The starting design is a 64-residue minibinder with two helices, set against a bacterial SPW repeat-containing integral membrane domain-containing protein.

Target: MDQPISRRQHAIPEFTMIPSIAAAPAAFGFTHDKTASTLCYVLSGTALLSALFTRAEWGAVKVIPYKTHLALDAVSGLTALAAPWLFGFAKNTRARNAFLAMGAIASIVTALSRPEEMPKYRTR

Starting binder: MEHMQKLHELMVEIFAIFAIANDIADADDGGVSEEERERQRERIPAFLLFFSSTYSFFYHPVNN

Modelled complex:
């Protein structure tokens, strides 16, 4: 599969989505749904921590391999897609559609991202 | 066109599609007033502006 998003470029959608996910309950109008809202805040915070700990140009504490970060993004995306049914808010249309949008975006960004580690962290 | 600009457009389109789906669903829901639908329709453009501004902010240092 063609994966045009470089490791450096991955920061653009990643750091854009982090605050956008946290804003989604207000933007899509589901702040009253505590389960869905809390999950947005958890996903956003988890993504921020994962990003800050990633071995990439944009990581602050370079501990987590970049491939591991991409796996966490994939899990987060799939979790977001399944969350309305897993956590019982599928009948809340506003929350469900927001999670579908966010999960679709996370999955696409992850699928298009090249899983190449920084040269410094590649093993022989 | 650079692939990161295409990605930006796709992300915005996905948000917009699901926002439209919400408005359609609200119209079909007798428990949602027209005032509530109007407030919701006003929030989405503001959110998309925020999203696009944030994307542009991070785009500039990465592709400088």
């Amino acid at each position: 599969m063609d994966q045009p998003i470089s490791r450096r470029q991955h920061a653009i959608p990643e750091f854009t989505m982090i605050p956008s996910i946290a804003a989604a309950p207000a933007a899509f109008g589901f702040t009253h749904d505590k389960t869905a809202s809390t999950l947005c805040y958890v996903l956003s915070g988890t993504a921020l921590l994962s990003a800050l700990f990633t071995r990439a140009e944009w990581g602050a504490v370079k501990v987590i391999p970049y491939k591991t970060h991409l796996a966490l993004d994939a899990v987060s995306g799939l979790t977001a897609l399944a969350a309305p049914w897993l956590f019982g808010f599928a009948k809340n249309t506003r929350a469900r559609n927001a999670f579908l949008a966010m999960g679709a975006i996370a999955s696409i960004v992850t699928a298009l991202s090249r899983p190449e580690e920084m040269p410094k962290y590649r093993t022989r | 066109m650079e692939h990161m600009q295409k990605l930006h457009e796709l992300m915005v389109e996905i948000f917009a599609i699901f926002a439209i789906a919400n408005d359609i669903a609200d119209a079909d829901d007798g428990g949602v007033s027209e005032e509530e639908r109007e407030r919701q329709r006003e929030r989405i453009p503001a959110f998309l502006l925020f999203f696009s501004s944030t994307y542009s902010f991070f785009y500039h240092p990465v592709n400088n």

The binder's first helix runs from target Pro4 and Gln9, across a mostly nonpolar surface that includes Ile105, to target Arg94, which forms a salt bridge with binder Asp26. Its second helix lays a row of aromatic side chains along the target between Ile12 and Phe28.

Every structure and outcome here comes from computational prediction, with nothing measured in a lab. Each trial edits the binder and is compared with the reference, the best design so far, which changes only when stated.

## Trial 1: positions 44 and 47

Does the variant with Ile44 to Asp and Phe47 to Glu lose affinity for the target?

Result: Yes, predicted affinity falls sharply, and no reliable pose emerges. Both original residues, in the second helix, touch target Phe28, and Phe47 also covers target Ser20, Ala23 and Ala27. Burying two negative charges on this uncharged patch is probably costly.

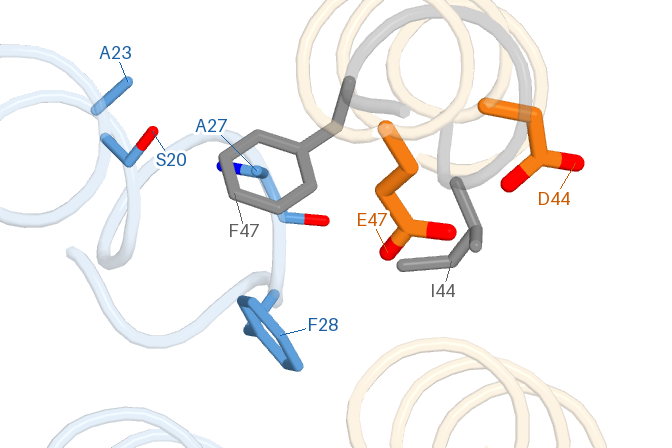
Phe47 to Glu and Ile44 to Asp beside target Ser20, Ala23, Ala27 and Phe28, with old side chains gray, new ones orange and target residues blue. In every panel, a dashed line is a polar contact in that particular model; only those that persist from model to model count as bonds in the text.

## Trial 2: positions 2 and 55

What verdict would you give Glu2 to Arg with Tyr55 to Arg?

Result: Very unfavourable; predicted binding drops steeply, leaving the pose uncertain. Glu2 has no stable target contact, whereas Tyr55 rests on target Ile12 and Thr16. Replacing that ring with a flexible, charged chain is the likelier cause.

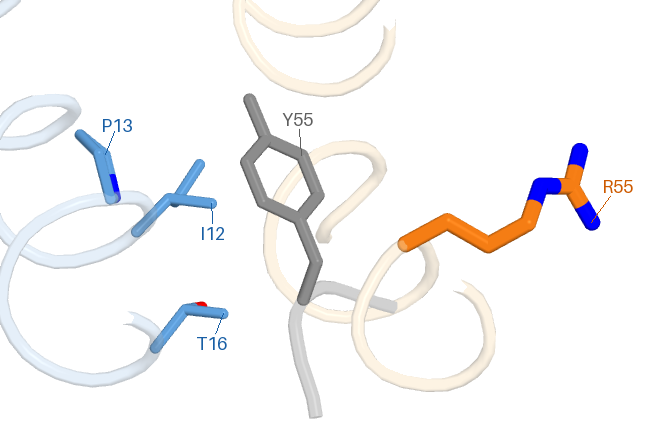
Tyr55 to Arg, laid onto the earlier design's pose, near target Ile12, Pro13 and Thr16.

## Trial 3: positions 21 and 59

Can Ala21 to Thr with Tyr59 to His be regarded as beneficial for engaging the target?

Result: No, the pair is predicted to be detrimental. Position 21 only grazes target Asn97 either way. His59 still meets target Ile12, but binder Val62 loses target Gln9 and Ile12. The smaller, more polar ring may support the end of the second helix less well.

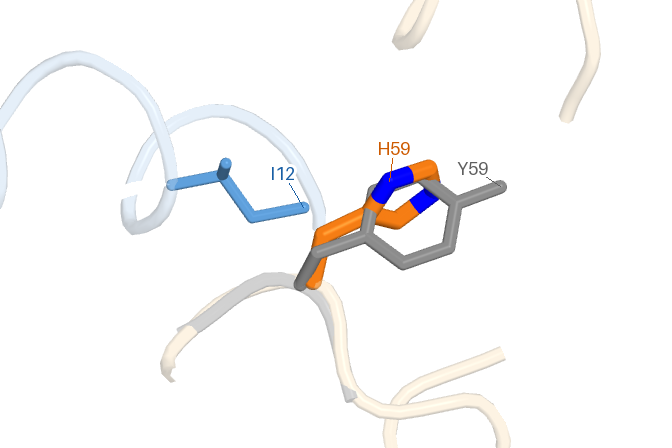
Tyr59 to His beside target Ile12.

## Trial 4: positions 32 and 50

Is binding lower or higher after Val32 to Asp and Phe50 to Tyr?

Result: Predicted binding is lower, with no dependable pose. Val32, in the connecting loop, only brushes target Arg94, while Phe50 sits on target Pro19. The added hydroxyl may fit poorly there, or the new charge may disturb the loop.

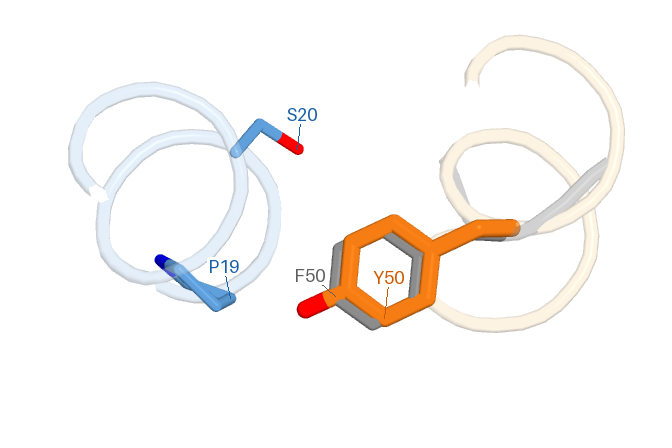
Phe50 to Tyr near target Pro19 and Ser20.

## Trial 5: positions 47 and 50

Can I order Phe47 to His with Phe50 to Tyr without worrying about losing binding?

Result: No, binding is expected to drop greatly, and the pose is unresolved. Both edits make rings more polar where they cover the target from Pro19 to Phe28. Alongside trials 1 and 4, this suggests a preference for nonpolar rings, though neither edit is tested alone.

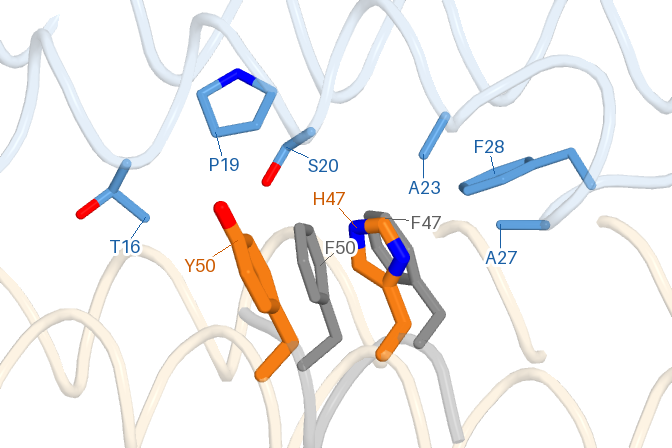
Phe47 to His and Phe50 to Tyr near target Pro19, Ser20, Ala23, Ala27 and Phe28.

## Trial 6: positions 14 and 43

Does the variant with Ile14 to Phe and Arg43 to Gln lose affinity?

Result: Yes, predicted affinity falls. In the first helix, Phe14 keeps target Ile105 but trades Ala101 for Ala104 and Ile108. Gln43, like the arginine, barely reaches the target, while binder Gln40 loses target Phe28 and its hydrogen bond to the Ala27 backbone. The bulkier ring may shift how the binder sits.

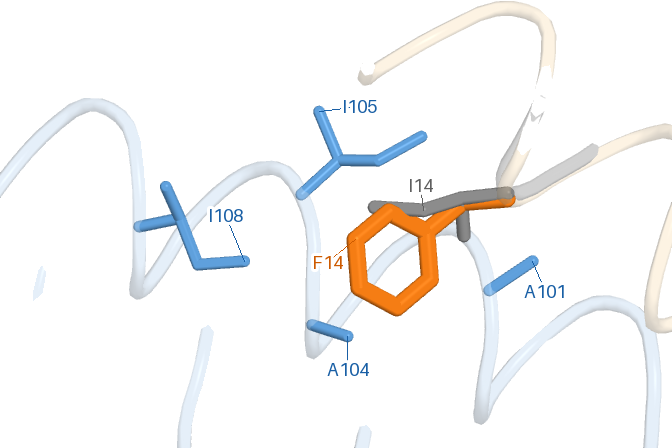
Ile14 to Phe among target Ala101, Ala104, Ile105 and Ile108.

## Trial 7: positions 6 and 36

What verdict would you give Lys6 to Arg with Glu36 to Asp?

Result: Favourable; predicted binding rises, and this variant becomes the reference. Both edits preserve charge. Position 6 stays clear of the target, and position 36 only skims target Arg94. Binder Gln40 gains contact with that arginine, perhaps through a small local adjustment.

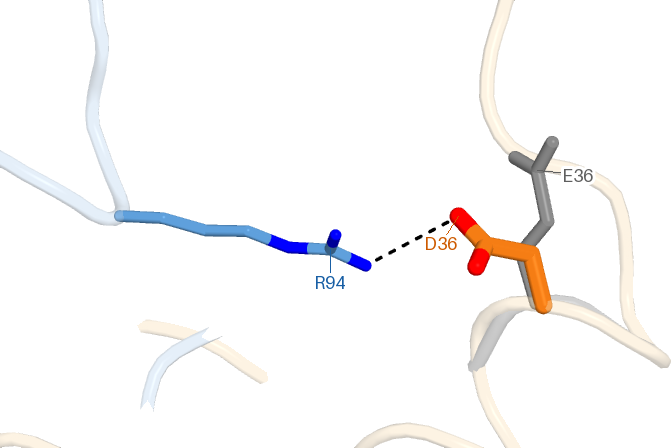
Glu36 to Asp near target Arg94.

## Trial 8: positions 18 and 25

Can Phe18 to Ala with Ala25 to Asp be considered beneficial?

Result: No, the prediction is detrimental. Ala18 keeps target Asn97 but gives up Leu100 and Ala101, and binder Asn22 stops packing against target Asn97. Asp25 adds a salt bridge to target Arg96 and a hydrogen bond to Asn97, yet these apparently cannot make up for the missing ring.

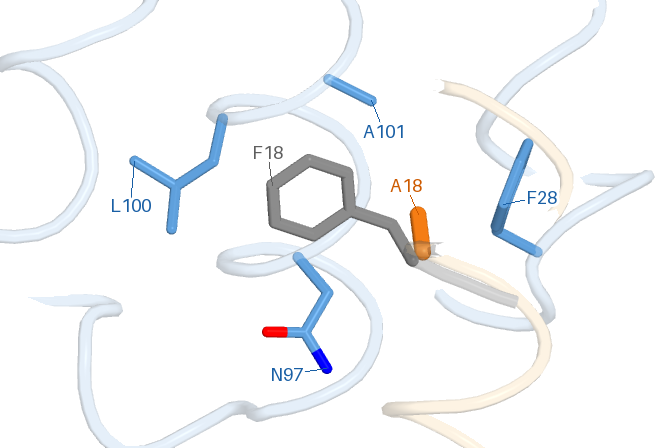
Phe18 to Ala near target Phe28, Asn97, Leu100 and Ala101.

## Trial 9: positions 36 and 50

Is binding lower or higher after Asp36 to Gly and Phe50 to Ala?

Result: Lower, by prediction. Ala50 no longer reaches target Pro19, and binder Gln40 loses target Arg94. Removing the ring plausibly costs packing, while glycine may loosen the second helix.

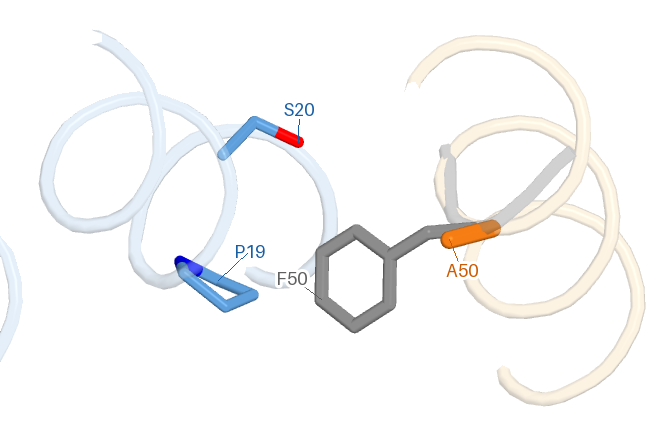
Phe50 to Ala near target Pro19 and Ser20.

## Trial 10: positions 17 and 38

Can I order Ile17 to Phe with Glu38 to Lys without risking binding?

Result: Yes, binding is expected to improve, and this becomes the reference. Neither position, one on each helix, holds a steady target contact before or after, so the contacts do not explain the gain.

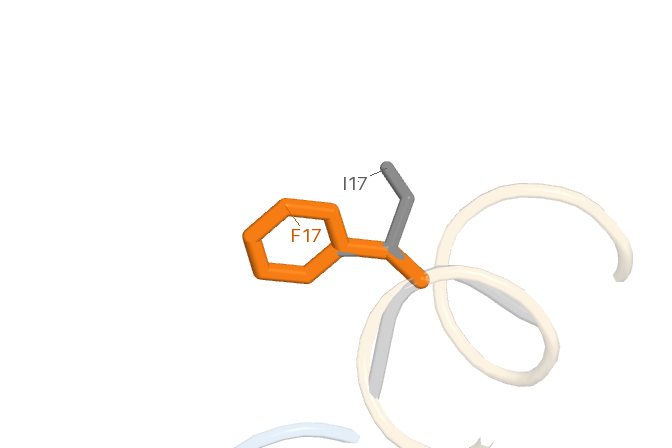
Ile17 to Phe, with no target residue close enough to be drawn.

## Trial 11: positions 1 and 14

Does the variant with Met1 to Lys and Ile14 to Met lose affinity?

Result: Yes, the predicted loss is large. Position 1 hardly touches target Gln9 either way. Met14 keeps target Ala101 and Ile105 and adds Ala104. Binder Ile44 leaves target Phe28, although binder Gln40 gains a hydrogen bond to that residue's backbone. As in trial 6, a longer side chain at 14 may unsettle packing elsewhere.

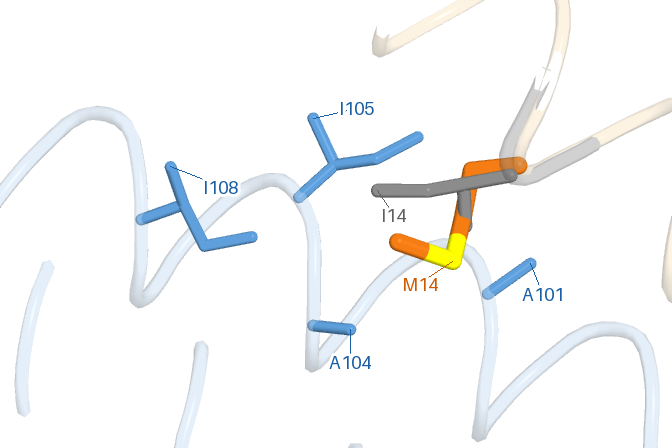
Ile14 to Met among target Ala101, Ala104, Ile105 and Ile108.

## Trial 12: positions 4 and 7

What verdict would you give Met4 to Gln with Leu7 to Gln?

Result: Strongly unfavourable for predicted binding. Gln4 keeps target Gln9 but loses Ile5 and Ile12, and Gln7 exchanges target Pro13 and Val109 for Ile5. Binder His3 loses both its hydrogen bonds, and binder Leu10 leaves target Ile108. Polar amides seem unable to anchor the start of the first helix on this greasy surface.

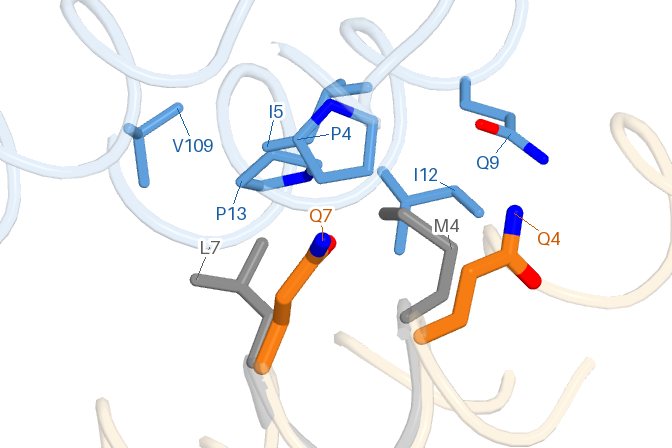
Met4 to Gln and Leu7 to Gln near target Ile5, Gln9, Ile12, Pro13 and Val109.

## Trial 13: positions 54 and 62

Can Thr54 to Val with Val62 to Ile be regarded as beneficial?

Result: No, the pair is predicted to be inconsequential. Val54 still meets target Thr16, Ile62 keeps target Arg8, Gln9 and Ile12, and binder Phe58 picks up target Ile12. Both replacements retain a branched shape, and the threonine hydroxyl appears dispensable.

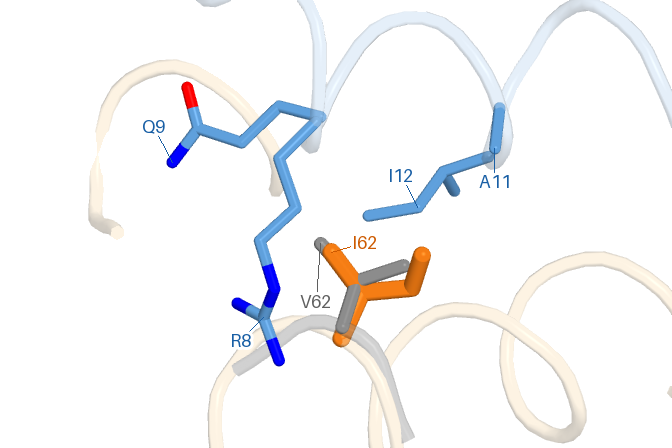
Val62 to Ile beside target Arg8, Gln9, Ala11 and Ile12.

## Trial 14: positions 4 and 43

Is binding lower or higher after Met4 to Tyr and Arg43 to Phe?

Result: Predicted binding is much lower, and no trustworthy pose forms. In the reference, Met4 fits among target Ile5, Gln9 and Ile12, while Arg43 touches target Ala27 near the like-charged Arg94. Rigid rings may fit poorly where these flexible chains lie.

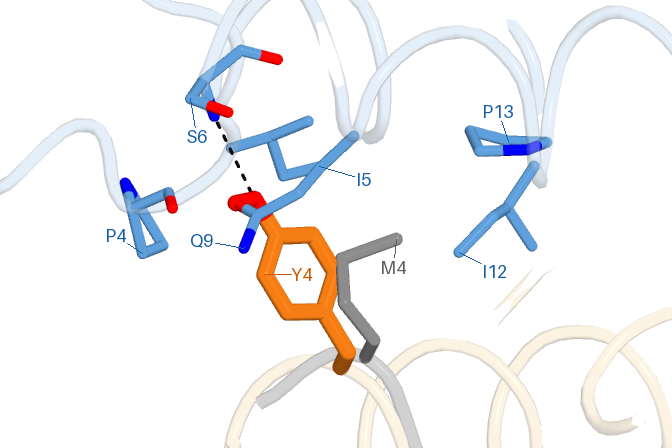
Met4 to Tyr near target Ile5, Gln9, Ile12 and Pro13.

## Trial 15: positions 18 and 54

Can I order Phe18 to Pro with Thr54 to Ile without worrying about binding?

Result: No, a large drop is expected. Pro18 trades target Leu100 for Phe28, Ile54 adds target Pro19 to its Thr16 contact, and binder Val62 loses target Arg8 and Gln9. Proline is the likelier cause, since it removes the aromatic ring and interrupts the helix's backbone hydrogen bonding.

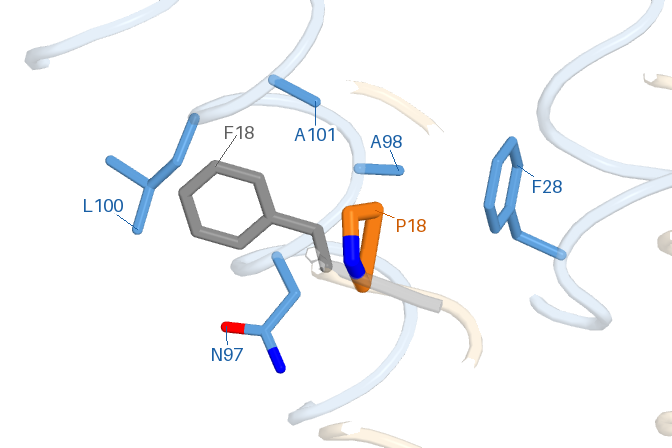
Phe18 to Pro near target Phe28, Asn97, Leu100 and Ala101.

## Trial 16: positions 45 and 61

Does the variant with Pro45 to Ala and Pro61 to Leu lose affinity?

Result: No, predicted affinity rises greatly, making this the reference. Neither position has a steady target contact before or after. Binder Gln40 and Arg43 gain hydrogen bonds to the backbone of target Phe28 and Ala26, respectively. Binder Asn22 replaces Ala25 against target Thr93, and binder Val62 loses target Gln9. Removing two prolines probably lets the second helix form and seat more regularly.

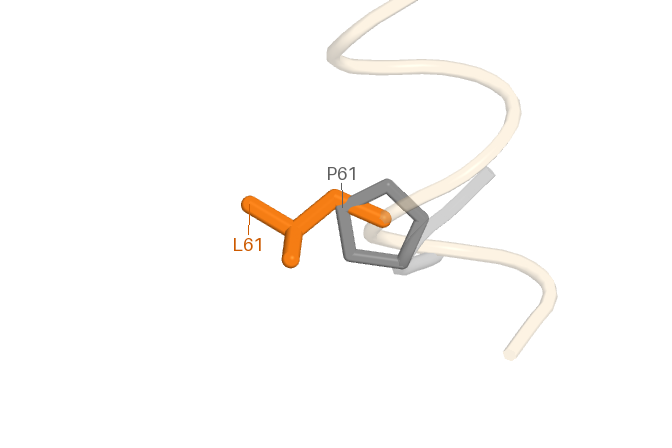
Pro61 to Leu, with no target residue near enough to be drawn.

## Trial 17: positions 19 and 40

What verdict would you give Ala19 to Leu with Gln40 to Arg?

Result: Very unfavourable; predicted binding falls steeply. Leu19, in the first helix, makes fuller contact with target Phe28. Arg40, however, loses that ring and both hydrogen bonds to the backbone of target Ala27 and Phe28, and brings positive charge near target Arg94. The lost bonds and repulsion may outweigh the added packing.

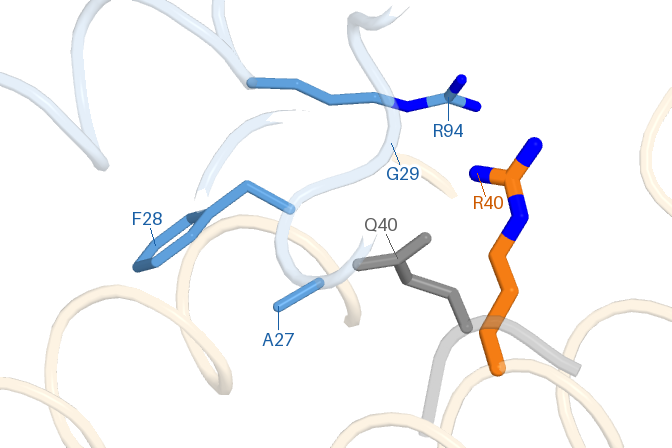
Gln40 to Arg near target Ala27, Phe28, Gly29 and Arg94.

## Trial 18: positions 1 and 40

Can Met1 to Thr with Gln40 to Trp be regarded as beneficial?

Result: No, the pair is predicted to be highly detrimental. Thr1 barely reaches target Gln9, which Met1 packs against. Trp40 touches target Phe28 and Arg94 but forfeits both backbone hydrogen bonds. Binder Arg43 stops packing on target Ala27, and binder Phe47 leaves target Ala23. With trial 17, this suggests glutamine's compact amide matters here.

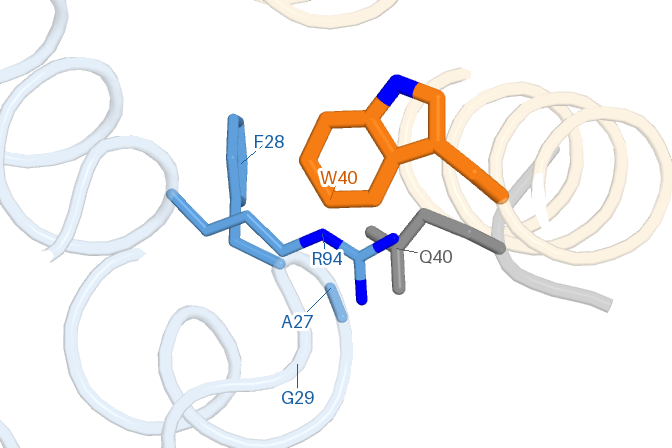
Gln40 to Trp near target Ala27, Phe28, Gly29 and Arg94.

## What this target wants

The best design overall comes from trial 16 and carries Lys6 to Arg, Ile17 to Phe, Glu36 to Asp, Glu38 to Lys, Pro45 to Ala and Pro61 to Leu. Its interface is modelled with confidence, and its predicted binding is far better than at the start.

Final binder: MEHMQRLHELMVEIFAFFAIANDIADADDGGVSEEDRKRQRERIAAFLLFFSSTYSFFYHLVNN

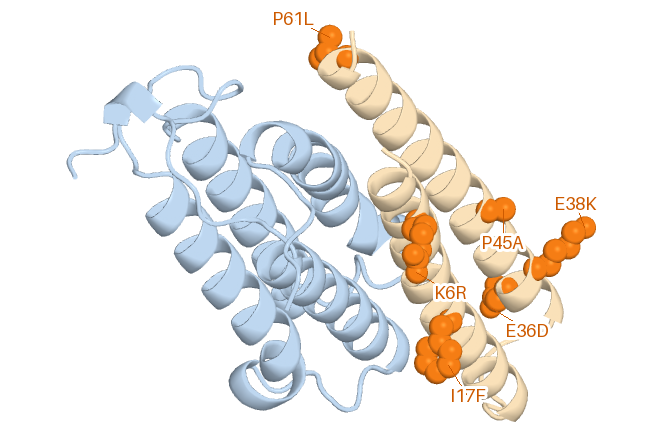
The final complex, with the target pale blue, the binder pale orange and side chains that differ from the start as orange spheres.

Because edits come in pairs, preferences at single positions are inferences. On the binder's first helix, the predictions favour nonpolar Met4 and Leu7 against target Ile5, Ile12, Pro13 and Val109, compact Ile14 against target Ala101 and Ile105, and a ring at 18 over target Leu100. Binder Met11 and Phe15 also pack here but are never varied.

On the second helix, they favour Ile44 and Phe47 at target Phe28, Phe50 at target Pro19, and Tyr55 and Tyr59 at target Ile12. Similar branched residues are tolerated at binder positions 54 and 62. Binder Gln40 and Arg43 supply hydrogen bonds to the target backbone from Ala26 to Phe28, while the unvaried His3, Asn22 and Asp26 provide other polar contacts.

The predictions argue against charged or more polar groups on the nonpolar face, shrinking its rings, and larger side chains at binder positions 4, 14 and 40. They favour helices free of proline, even at positions that do not touch the target.